User: How does this 63-residue minibinder sit on its target, an antitoxin Xre/MbcA/ParS-like toxin-binding domain-containing protein from Micrococcales?

Target: MTLSIREITRRLNAGLGPTLVAGLAGAKDARISREWSKHDGPVPGPAEAKQLAFAYEQWRRVVEVEGEQVARLWFTGGNPWLGDYAPVTAIREDRFKQVNAAAQALIDDANHR

Starting design: MSPYEKVRKSLRKFRDYIRSEYKRGNFDDETLEWAKDVIIEQINAFPLSPEEKEELLKELLSE

Predicted complex (target, then binder):
Amino acid sequence: MTLSIREITRRLNAGLGPTLVAGLAGAKDARISREWSKHDGPVPGPAEAKQLAFAYEQWRRVVEVEGEQVARLWFTGGNPWLGDYAPVTAIREDRFKQVNAAAQALIDDANHR
Amino acid sequence: MSPYEKVRKSLRKFRDYIRSEYKRGNFDDETLEWAKDVIIEQINAFPLSPEEKEELLKELLSE
Repeated sequence: MTLSIREITRRLNAGLGPTLVAGLAGAKDARISREWSKHDGPVPGPAEAKQLAFAYEQWRRVVEVEGEQVARLWFTGGNPWLGDYAPVTAIREDRFKQVNAAAQALIDDANHR
Repeated sequence: MSPYEKVRKSLRKFRDYIRSEYKRGNFDDETLEWAKDVIIEQINAFPLSPEEKEELLKELLSE
């Protein structure tokens, strides 16, 4: 079943917080990420929708193996796979391949514990 | 490592990265303000005592 971008945003806001989620897509104000989640709110543009969908995929992957608290730390934590950048800022800069690799490394580490 | 120390370490690295990029001119004032708001949001999301939250806010947002 395919989730709408509004439902993806709503889930991200609940898990990561609307301020962080707004920043994933380059926005300055947490209100925009709340508005994107509303049935009758504005629709994110194509670039923002891609950032949100990608972030949600990574959120789900990390939560699955580590839980929500670790996933929140992961999104803001400096990451050696990203040259010590946080995943949130890397996604904001459209560095999707690098973030995907960082998430896979965490998953691989969790699976070998 | 305690939940407090994990949150502190992670958010301090985030703050320092944003501040460094801001001083280099790579991030604008609005990005700096966003990062401060993220730090507040994240501190409040974790199961920390009120004293732990106050301590982190003071440490991470002071200059």

Advisor: All structures and outcomes here are computed predictions, not assay results. The binder's first helix rests F14 on target T76, and Y17 on target Y85 and T89. Its second gathers W34, V38 and E41 around target T19, and the following loop sets F46 against target Q69, R72 and L73.

User: What comes of swapping the binder's D to E at position 37 and Q to M at position 42?

Advisor: The pair ranks far worse than the start. Both second-helix replacements pack against the target, but methionine cannot keep glutamine's hydrogen bond to the target's L16 backbone, and binder E41 loses its bond to target L20. Added packing apparently cannot replace those polar anchors.

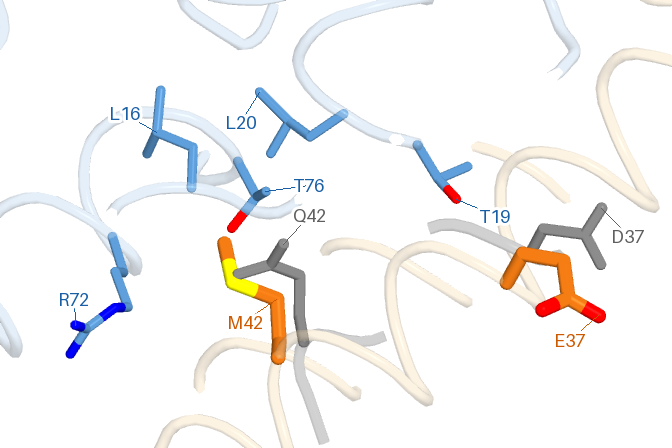
Swaps at positions 37 (D to E) and 42 (Q to M) near target L16, T19 and R72, with old side chains gray, new orange and target residues blue. Only one of the repeated predictions is pictured each time, with dashes for its possible hydrogen bonds; the text follows the consensus of the predictions, so the two can differ.

User: And K to V at position 6 with W to F at position 34?

Advisor: This underperforms in silico. Valine, on the first helix, fits closer to target L73. Phenylalanine lacks tryptophan's ring NH, losing the hydrogen bond to the target's T19 backbone, and it misses target V88. Those losses may explain the decline.

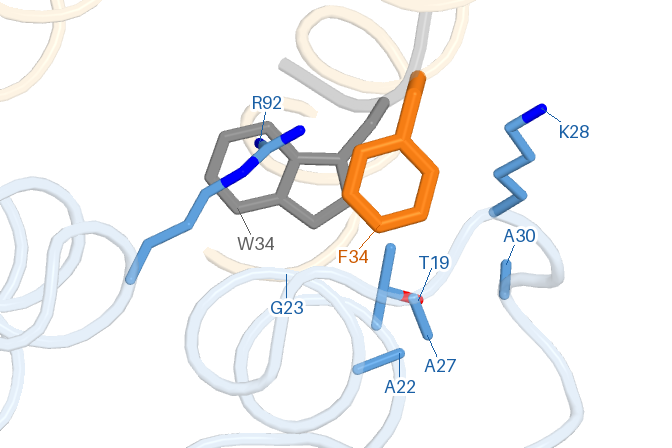
W to F at position 34, beside target T19, A22 and G23.

User: What about E to A at position 30 and A to G at position 45?

Advisor: The ranking is about level, so the start remains the running best. The second helix loses its salt bridge to target K28 and most of alanine's contact with target R72. Binder Q42 gains a hydrogen bond to that arginine, perhaps compensating.

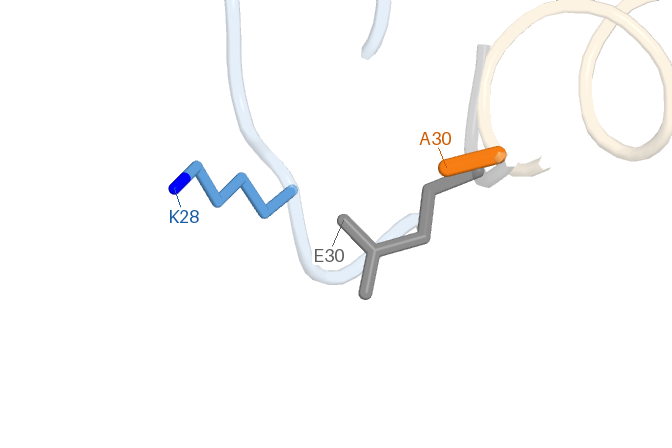
E to A at position 30, beside target K28.

User: How do F to N at position 14 and Q to Y at position 42 fare?

Advisor: The calculation strongly disfavors them. The original residues pack against target T76 and bond to the target's L16 backbone, respectively. The variant cannot be placed reliably, so its contacts are unknown.

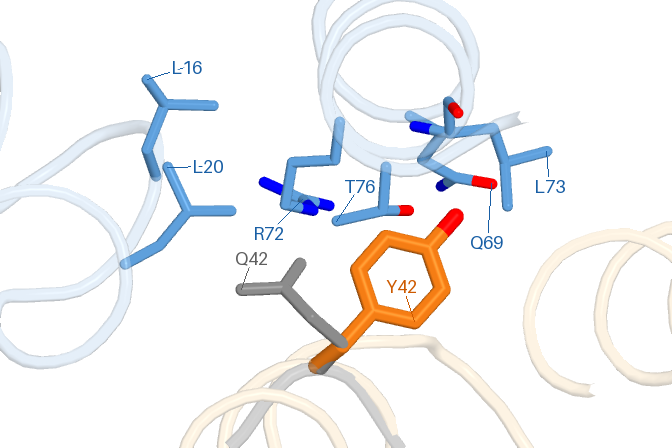
Q to Y at position 42, overlaid on the earlier pose near target L16 and R72.

User: And F to Y at position 14 with E to L at position 41?

Advisor: This ranks far worse, again with an uncertain placement. Leucine cannot reproduce glutamate's hydrogen bonds to target T19 and L20, a plausible cause, though the added hydroxyl at position 14 may contribute.

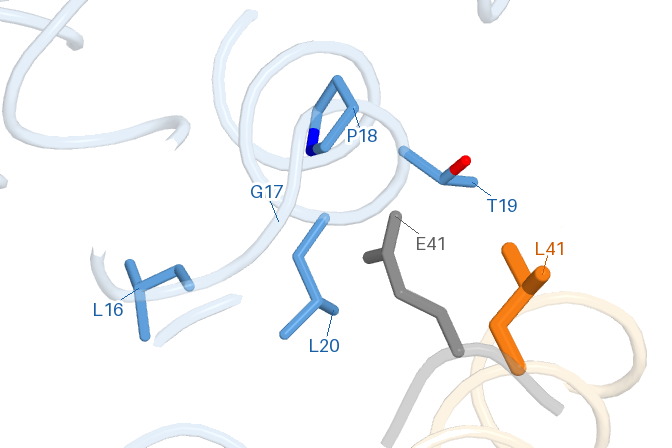
E to L at position 41, near target G17, T19 and L20.

User: What does K to Q at position 13 do alone?

Advisor: It outperforms the start in silico and becomes the running best. Neither residue makes a persistent target contact in this comparison, so contacts don't explain why removing this first-helix charge helps.

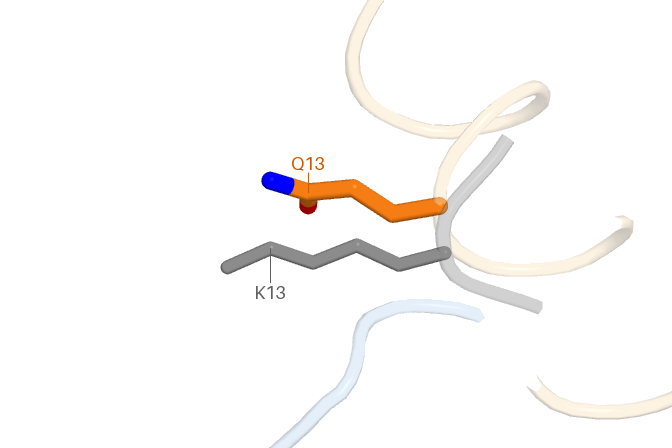
K to Q at position 13, with no target residue close enough to draw.

User: How about Y to E at position 17 and F to Y at position 46?

Advisor: Together they are predicted to stabilize the complex, and both carry forward. Glutamate keeps the contacts with target Y85 and T89 and adds a hydrogen bond to the target's A86 backbone. Tyrosine's hydroxyl lets position 46 bond to the target's L73 backbone. Binder S10 also gains bonds to target L73, T76 and G77. Neither swap can take sole credit.

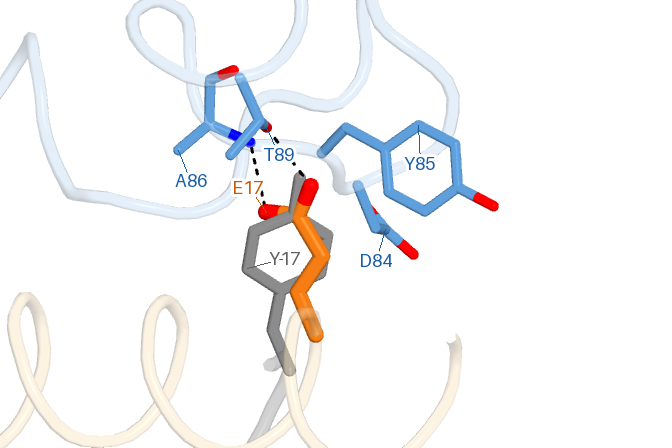
Y to E at position 17, near target Y85, A86 and T89.

User: And E to D at position 41?

Advisor: It is predicted to destabilize the complex greatly. Aspartate keeps the charge and a hydrogen bond to target T19, but loses the packing and the backbone bonds to target T19 and L20. One carbon shorter, it probably cannot reach.

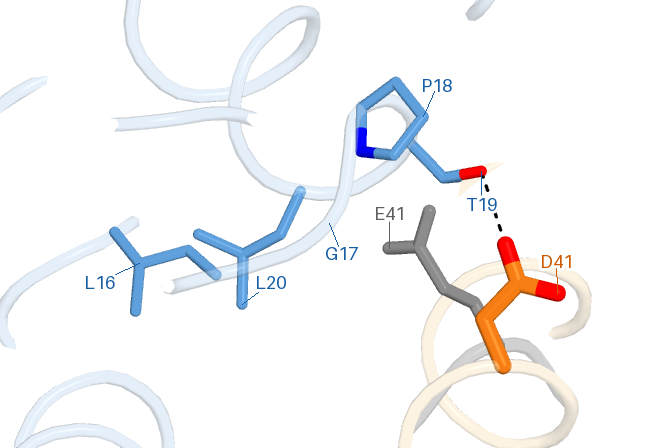
E to D at position 41, near target G17, T19 and L20.

User: What about E to D at position 21?

Advisor: That ranks worse than the running best. Either first-helix acid touches and hydrogen-bonds to target Y85, leaving the difference unexplained.

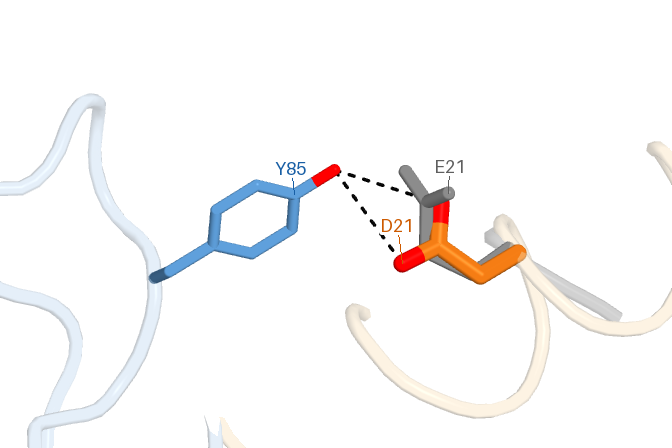
E to D at position 21, beside target Y85.

User: What follows from P to L at position 3 with A to G at position 45?

Advisor: The calculation favors the pair, making it the running best. Leucine reaches target Q69, where proline has no lasting contact, while position 45 only grazes target R72 either way. The new packing may be responsible, although binder S10 stops packing against target L73 and leucine is never tested alone.

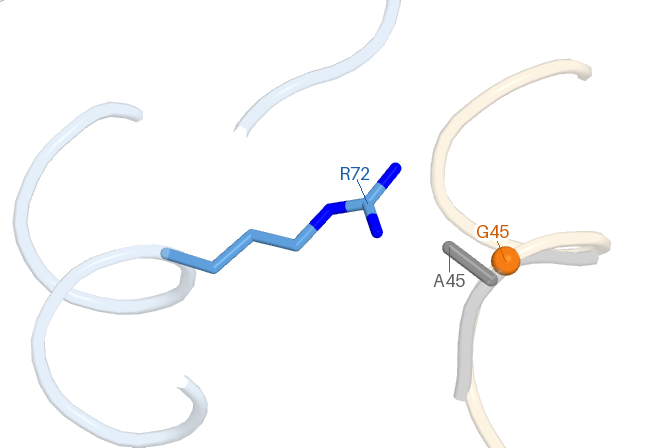
A to G at position 45, beside target R72.

User: And Q to T at position 13 with E to W at position 30?

Advisor: They rank about the same and are not kept. Binder Q13 by now bonds to the target's G78 backbone, and so does threonine. Tryptophan trades the salt bridge for broader packing on target A27, K28 and D29, seemingly an even exchange.

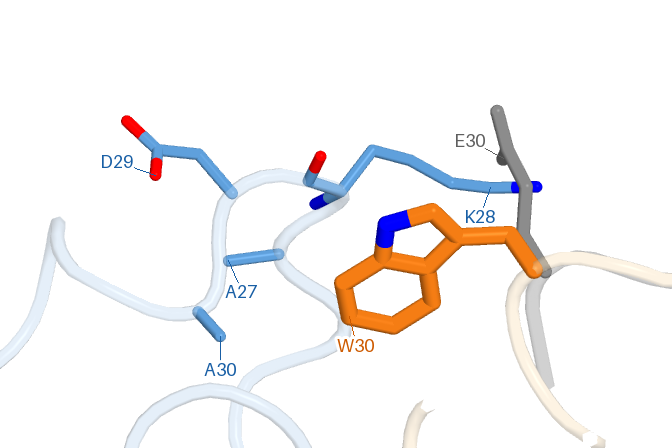
E to W at position 30, near target A27, K28 and D29.

User: How do E to W at position 17 and E to D at position 30 compare?

Advisor: They underperform in silico. Tryptophan lies against target D84 and Y85 without glutamate's bonds to target A86 and T89, and the shorter aspartate loses the salt bridge to target K28. Either loss could matter.

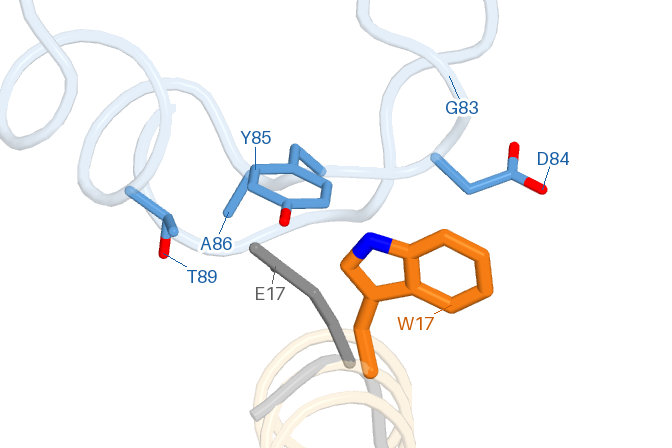
E to W at position 17, near target D84, Y85 and T89.

User: What about E to K at position 17 and E to R at position 41?

Advisor: The calculation is roughly indifferent, so the running best stands. Both glutamates' hydrogen bonds disappear, but lysine bonds to the target's G83 backbone, arginine leans on target T19, and binder F27 gains packing on target Y85 and E93. These contacts may offset the losses.

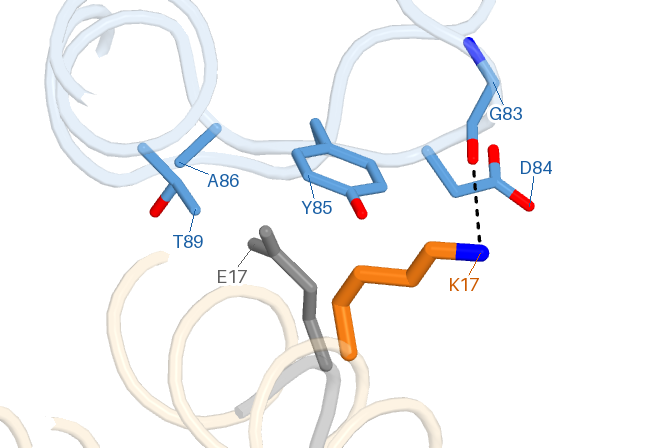
E to K at position 17, near target G83, D84 and Y85.

User: And E to Y at position 17 with G to W at position 45?

Advisor: This trial ranks worse. Tryptophan adds packing on target E68, Q69 and R72, but tyrosine gives up the bonds to target A86 and T89, which may cost more than the added bulk returns.

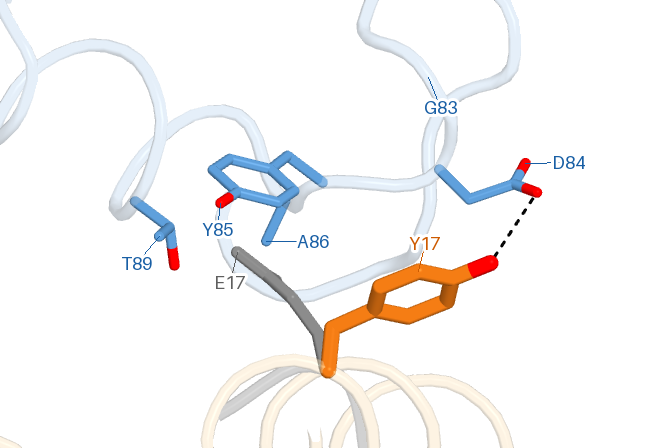
E to Y at position 17, near target Y85, A86 and T89.

User: How about K to Y at position 6 and V to M at position 38?

Advisor: Predicted stability is about unchanged, and neither is kept. Tyrosine meets target L73 as lysine does, and methionine extends beyond target T19 and L20 to T76. However, binder F14 leaves that threonine and binder E17 releases target T89, possibly cancelling the gain.

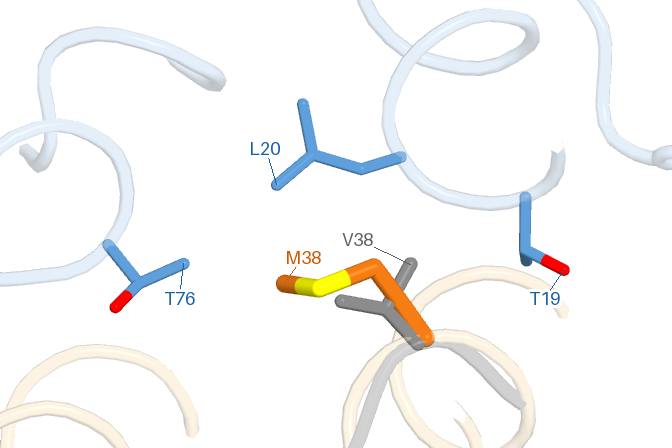
V to M at position 38, near target T19, L20 and T76.

User: And E to V at position 41 with P to L at position 47?

Advisor: These are heavily disfavored by the calculation. Valine only brushes target T19, losing glutamate's hydrogen bonds, the likeliest cause. In the loop, leucine loses proline's faint touch on target Q69, and binder Y46 loses its bond to target L73.

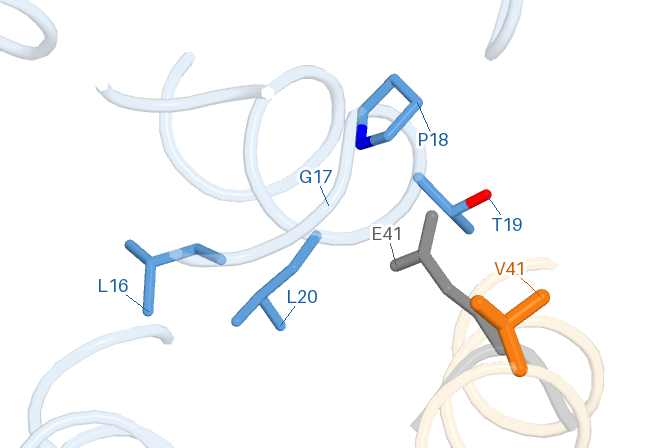
E to V at position 41, near target G17, T19 and L20.

User: Which design is best overall?

Advisor: It carries L3, Q13, E17, G45 and Y46, and ranks far better than the start, with a confidently predicted interface: MSLYEKVRKSLRQFRDEIRSEYKRGNFDDETLEWAKDVIIEQINGYPLSPEEKEELLKELLSE

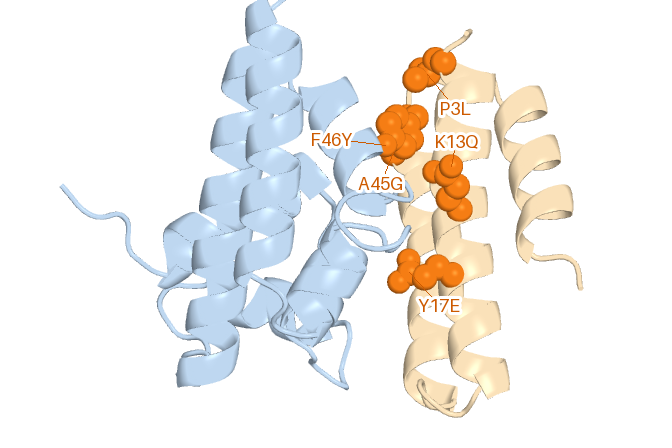
The final complex, target pale blue and binder pale orange, with changed side chains as orange spheres.

User: What does this target want from a binder?

Advisor: The predictions favor side chains that hydrogen-bond to its backbone: a full-length glutamate at 41 and tryptophan at 34 around target T19, glutamine at 42 for target L16, glutamate at 17 for target A86, and tyrosine at 46 with serine at 10 for target L73. Binder L3, F14 and V38 supply nonpolar packing, and Q13 and E21 are preferred. Positions 30 and 38 seem more tolerant.

They disfavor shortening the binder's E21 or E41. Paired swaps also argue against nonpolar residues at 41, aromatics at 17, and replacing binder F14, W34 or Q42. Negative charge itself seems dispensable, since lysine at 17 with arginine at 41 holds level.